Biochemist: A phenylalanine sits on a strand of our target, Stage V sporulation protein S from Chloroflexota, offering its ring to an 88-residue minibinder.

The target sequence: MNVIKVASHSRPYKVAGAIAGVFREHRRAEIQVIGAGAVNQAVKALIIARSYLLEDGYTPVVIPLFVDIEIHGRVRTAIRFVVLDASDTEAIQHVPLHMELPPEPGTESDGGEEDSSETEENTSSE

The starting binder: HSDDDDDDDDEDEELDARLLRLFREIMEDQQRVIRRLRRRRNGGGDDDDDDAAAIAAFSAFFFDYFYERLAENGFLDDDFDDFLAGHH

In silico complex, binder last:
């Protein structure tokens, strides 16, 4: 599932359009941010996307969760916002409070070898 | 070297600690709301039209509460209120 990554310089209306588009297709959208500037832009985008989704007849809710990621040998904690329809109570109940570091070395053979891959997030870069 | 490193990462680490504590509080409050919604659904099921009104109020709670907590803690820009006023 595609995660929409938002930066402190992202344009809220563009991000909102992406959120609404993904939600219309999958009935779920996920947005990920690191740091307070990105949170600000994501909240603006979520407010705009809420308006779009309300017009479509959905009742969106936003559920944050923590994601630990490794950047340059350091663990950083990102916040992921999961957008669901409020009537989808089963999906709401299954959103975790936090996610483990996916690229930790040891048990995952790929995790230790991400050397020159550019696309650092998105997980596997094979 | 787009991912490395603009000095922003170091400033964000300090704000990250405050931001993460705030989101932990938000998530705990949301879990209480989610548990309340589940209890209501189990008692009445999907058959109740009152669930639609409760679900709509639930959605407004997530957006309004979320926004208020971030604003109270200084994580939204000074222009955020103007942004909200111009967007309805």

How do they meet?

Structural biologist: The binder's first helix crosses that ring, target F66, while its other helices cover the target helix bearing N40, K44 and I47. Every structure and binding effect here is computed, with nothing measured.

Biochemist: What does the binder mutant R38I+S59H+D79E do?

Structural biologist: R38 rests on target Q93, S59 hydrogen-bonds to the target P60 backbone, and D79 has no steady partner. The mutant is predicted to boost binding and becomes the best design so far. I38 touches target T89 and Q93, H59 adds a hydrogen bond to target R50, and E79 forms a salt bridge with target K44. Longer reach at 59 and 79 may help, though no mutation is isolated.

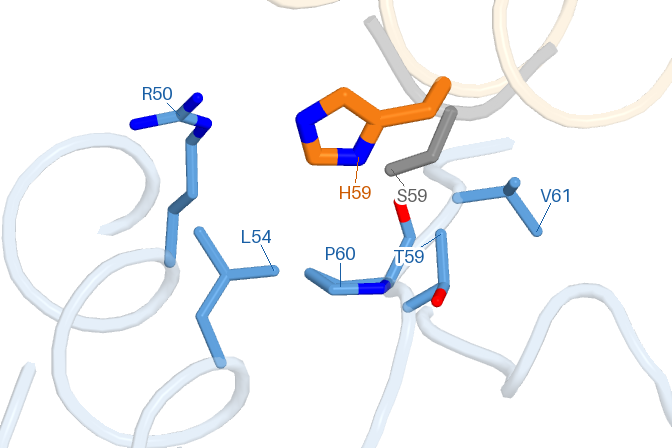
S59H near target R50, T59 and P60, with the old side chain gray, the new one orange and target residues blue. These views use one predicted model apiece and draw its polar contacts as dashes; the description keeps to bonds found in a majority of the models.

Biochemist: What about adding A17R?

Structural biologist: A17, in the first helix, has no regular contact. Predicted binding is essentially unchanged, so alanine stays. The arginine pairs with target E104, but a salt bridge to that probably flexible tail may be worth little.

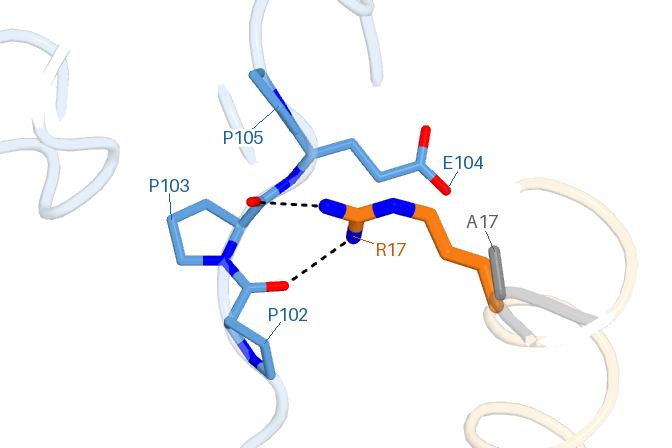
A17R beside target P102 through P105.

Biochemist: And R24T+I38F+N42F, all in the first helix?

Structural biologist: R24 lies against target F66, I38 meets target T89 and Q93, and N42 grazes Q93. This is predicted to diminish binding and is dropped. T24 hardly reaches the ring, F38 keeps only Q93, and F42 finds no lasting partner. The mutant seems to give up packing without replacing it.

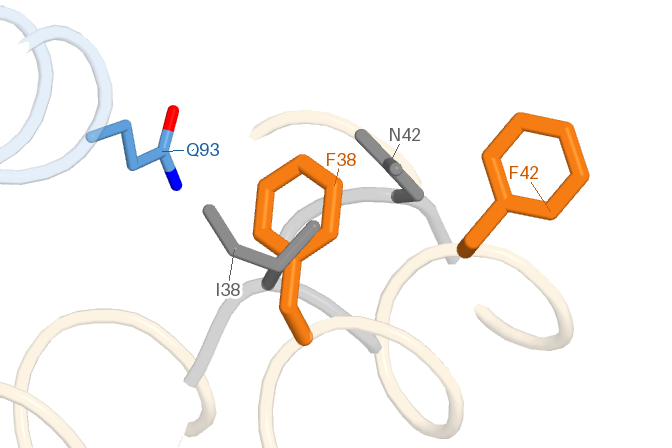
I38F and N42F near target Q93, with the old binder overlaid on the new pose.

Biochemist: How does M27V fare alone?

Structural biologist: M27 stretches across target P64, L65, F66 and L97. Valine is predicted to diminish binding, so methionine remains. V27 retains just P64 and F66; a short, beta-branched side chain probably suits this helical position less than a long, flexible one.

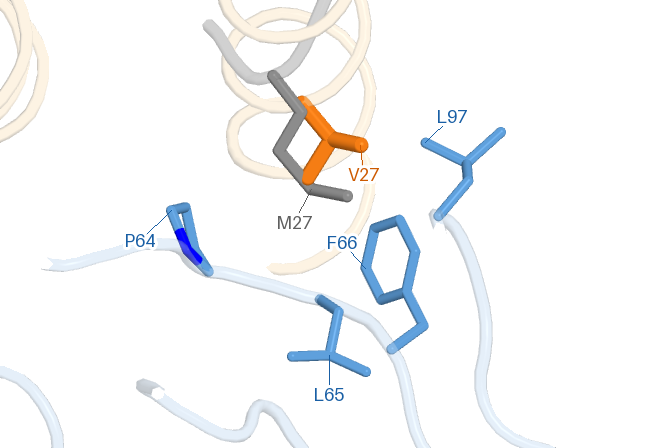
M27V against target P64, L65, F66 and L97.

Biochemist: What happens with R24H+F63M+L70Y?

Structural biologist: R24 contacts target F66. In the second helix, F63 sits among target I47, R50, P60 and V62, while L70 brushes target V39 and V43. The combination is predicted to diminish binding sharply and is discarded. The binder shifts: H24 still meets F66, M63 keeps only R50 and V62, and Y70 presses on target N40 and V43. Losing the ring at 63 may loosen the hydrophobic packing.

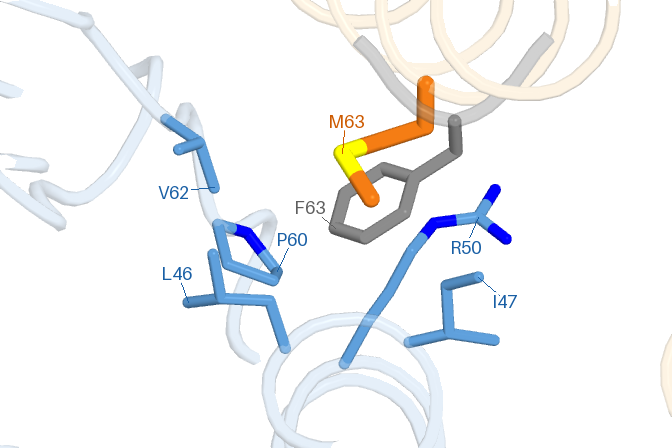
F63M among target L46, I47, R50, P60 and V62.

Biochemist: What of E28R+D51F+F83I?

Structural biologist: Neither E28 nor D51 holds a contact, while F83, in the third helix, covers target K44, I47 and I48. These mutations are predicted to boost binding and join the best design so far. R28 stays unengaged, F51 lies on target Q93, and I83 keeps K44 and I48. Replacing an idle charge with a ring that packs could explain it, but the credit cannot be divided.

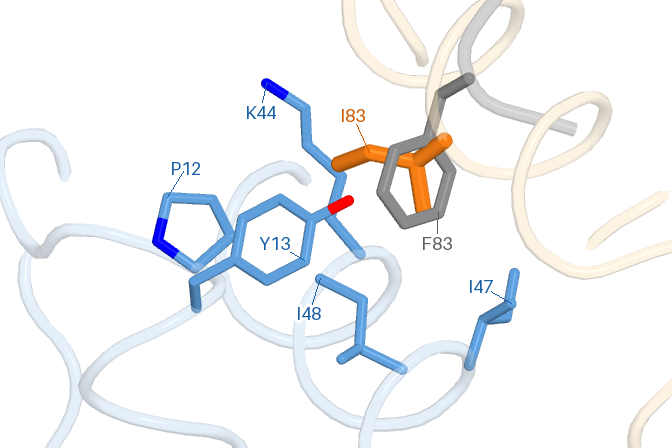
F83I near target K44, I47 and I48.

Biochemist: On that design, what does L20Y+A52I+L70W do?

Structural biologist: L20 nestles against target F66 and T77, A52 skims target T89, and L70 touches target V43. It is predicted to diminish binding greatly, so none is kept. Y20 hydrogen-bonds to the target backbone at G35 and T77, I52 reaches target A86 and S87, and W70 bonds to target N40. Binder D16, however, loses its salt bridge to target R76. The bulkier residues may disturb the surrounding fit.

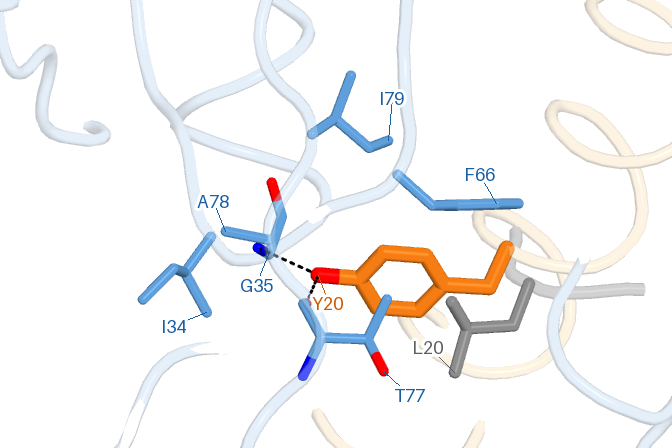
L20Y near target G35, F66, T77 and I79.

Biochemist: And D16S+F63M+L70R?

Structural biologist: D16 bonds to the target A36 backbone and pairs with target R76, F63 contacts target L46, R50 and V62, and L70 meets target V43. The mutant is predicted to diminish binding severely and is set aside. No reliable arrangement emerges, so new contacts are unknown. Removing a ring and placing a charge beside hydrophobic surface are both plausible costs.

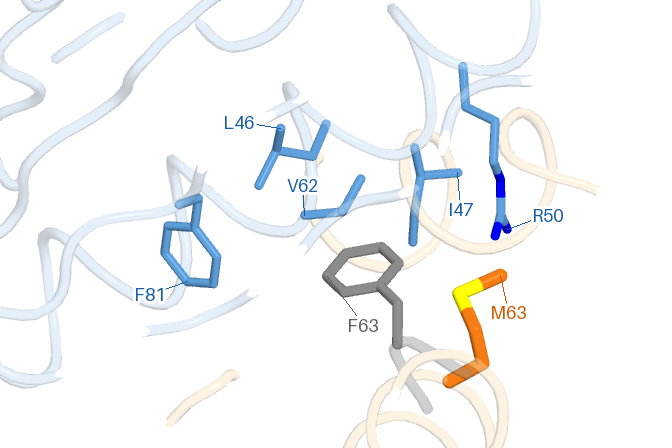
F63M near target L46, R50 and V62, with the mutant overlaid on the earlier pose.

Biochemist: How about L20R+F66Q+D77I?

Structural biologist: L20 contacts target F66 and T77. The binder's own F66 rests on target V43 and F81, and its loop residue D77 hydrogen-bonds to target N40 and pairs with target K44. Together they are predicted to diminish binding steeply and are not adopted. In a shifted pose, R20 gains a salt bridge to target D68, but Q66 only grazes target P64 and I77 cannot pair with K44. The new bridge apparently cannot offset those losses.

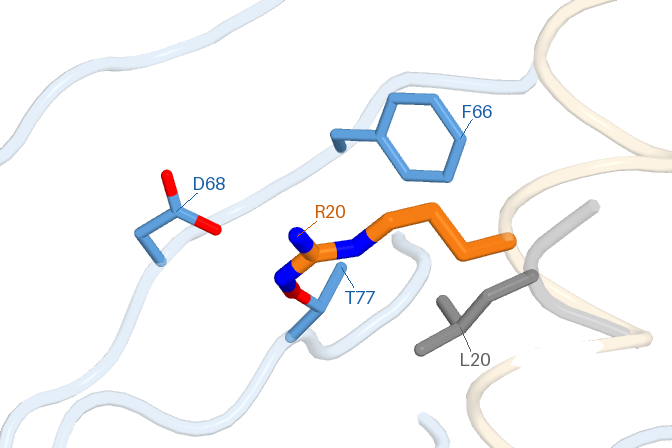
L20R beside target F66, D68 and T77.

Biochemist: What does L19M+L20M+M27I do?

Structural biologist: L19 covers target G35, A36 and V39, L20 target F66 and T77, and M27 target P64 through F66. These swaps are predicted to diminish binding, so the originals stay. Most of their contacts survive, and M20 adds target I79, leaving the cause unclear. Beta-branching at 27 may matter again, and binder D16 and D77 lose polar bonds to target R76 and N40.

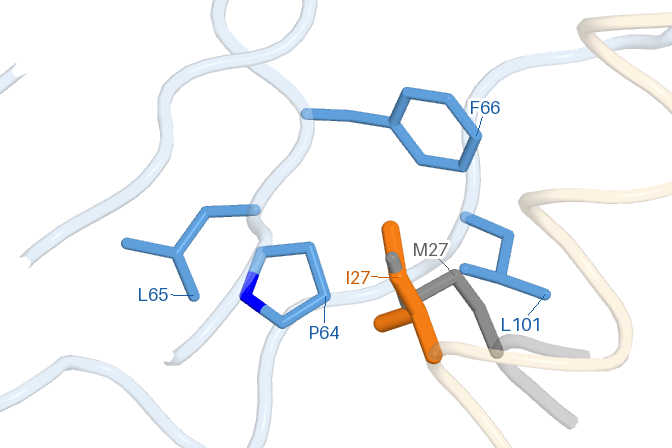
M27I against target P64, L65 and F66.

Biochemist: And A56V by itself?

Structural biologist: A56, in the second helix, only just reaches target A86. Valine is predicted to boost binding and enters the best design so far. It now sits firmly against A86, probably filling a small gap with hydrophobic surface.

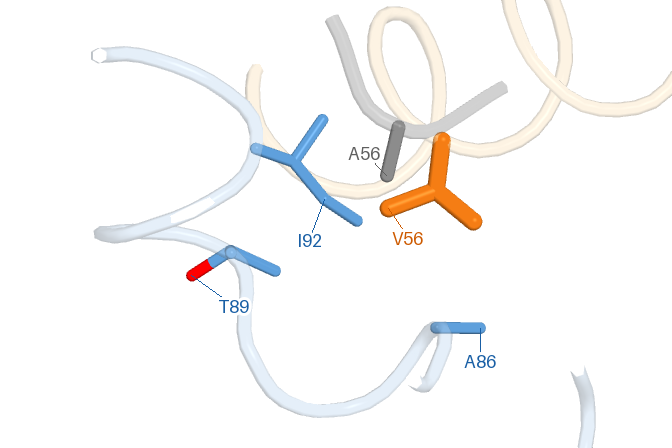
A56V near target A86, T89 and I92.

Biochemist: From there, what about R35Q+D77Q+L84F?

Structural biologist: R35 has no steady partner, D77 holds target N40 and K44, and L84 leans on target I47. The mutant is predicted to diminish binding markedly and is left behind. None of the new residues keeps a contact, and binder H87 loses its hydrogen bond to target Y13. The loop and third helix appear to lose their grip.

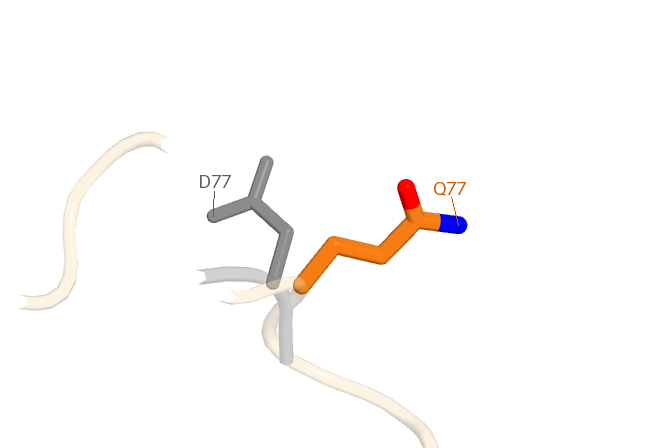
D77Q, with the old binder overlaid on the new pose and no target residue near enough to draw.

Biochemist: What comes of L20A+F51L+L76Y?

Structural biologist: L20 lies on target F66 and T77, F51 on target Q93, and L76, in the loop, on target N40 and V43. A large drop in binding is predicted, so these go no further. The binder moves: A20 scarcely meets F66, L51 turns to target T89, and Y76 has no stable contact. Alanine may be too small here, and tyrosine too large.

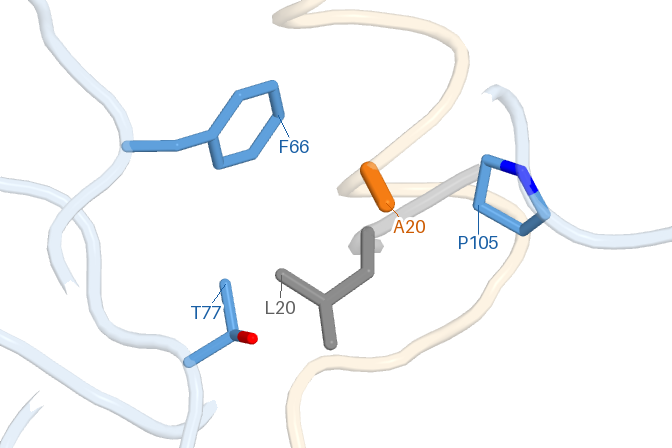
L20A near target F66, T77 and P105.

Biochemist: And F63Y+Y67P+L70D, in the second helix?

Structural biologist: F63 contacts target L46, V62 and F81, Y67 covers target V43 and I47, and L70 skims target V39 and V43. This is predicted to diminish binding drastically and is rejected. The model finds no convincing placement. Proline likely disrupts the helix, while the added hydroxyl and carboxylate would face hydrophobic surface.

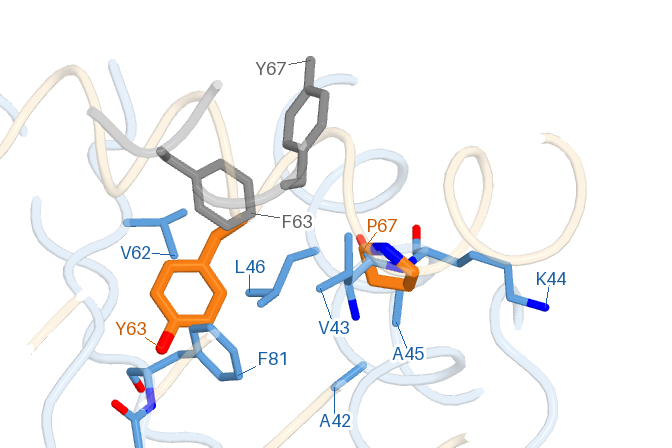
F63Y and Y67P near target V43, L46, V62 and F81, with the mutant overlaid on the earlier pose.

Biochemist: How does L15E+L19K+L70V fare?

Structural biologist: L15 and L19 share target A36, L19 also touches target V39, and L70 lightly meets target V39 and V43. The changes are predicted to diminish binding strongly and are not retained. E15 and V70 make no steady contact, K19 keeps only A36, and the binder shifts, taking its L20 and F23 off target F66. Charges probably suit this nonpolar patch poorly.

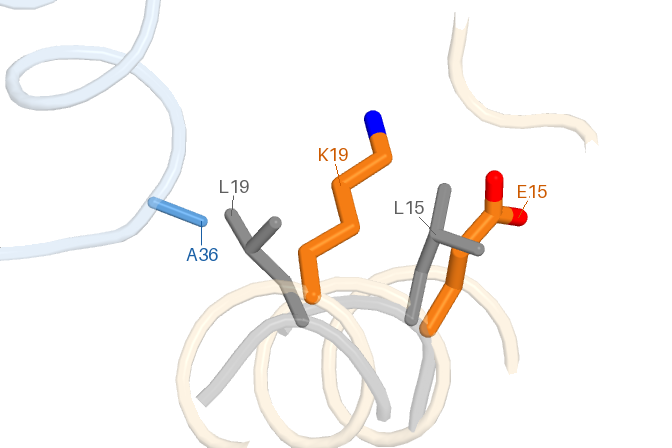
L19K and L15E near target A36, with the old binder overlaid on the new pose.

Biochemist: What does D77A do alone?

Structural biologist: D77 bonds to target N40 through both backbone and side chain, and pairs with target K44. Alanine is predicted to diminish binding, so aspartate stays. The backbone bond survives, but the side-chain bond and salt bridge vanish. That suggests the carboxylate itself matters, consistent with the isoleucine and glutamine mutants.

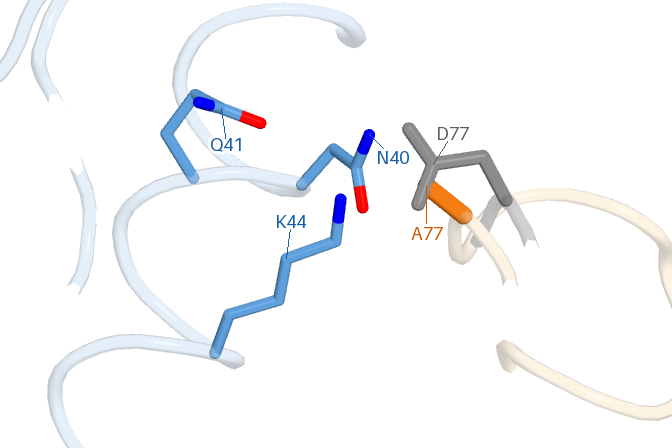
D77A near target N40, Q41 and K44.

Biochemist: Which design comes out best overall?

Structural biologist: The one carrying R38I+S59H+D79E, E28R+D51F+F83I and A56V. It is predicted to bind far better than the start, with a confidently modelled interface.

Its sequence: HSDDDDDDDDEDEELDARLLRLFREIMRDQQRVIRRLIRRRNGGGDDDDDFAAAIVAFHAFFFDYFYERLAENGFLDDEFDDILAGHH

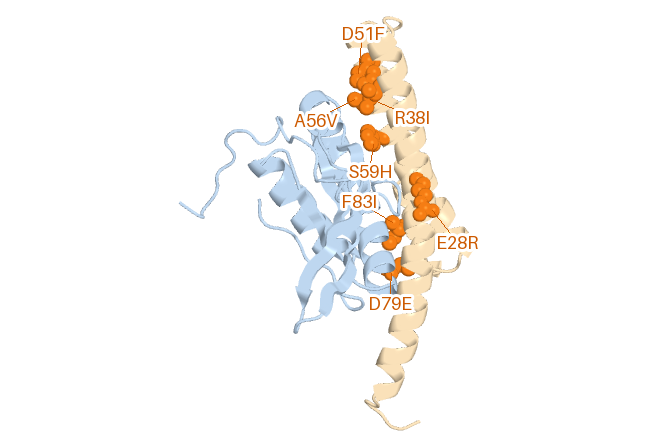
The final complex, target pale blue and binder pale orange, with changed side chains as orange spheres.

Biochemist: So what does this target want from a binder?

Structural biologist: The predictions favor broad hydrophobic packing with a polar anchor. In the first helix, that means leucines at 15 and 19 over target A36, and L20, F23 and an unbranched M27 around target F66. In the second, it means phenylalanines at 63 and 66 near target F81, and Y67 over target V43 and I47, a patch also covered by binder L76, F80, I83 and L84. Binder D77 supplies the anchor at target N40 and K44, with E79 alongside, and valine suits 56, against target A86.

Single mutations support the choices at 27, 56 and 77; the rest are inferred from combinations and contacts. The predictions discourage charges on the nonpolar patches, proline in the second helix, and counting on new polar bonds to repay lost packing. Every mutant altering L20, F63 or L70 fares worse in the model, though none changes them alone.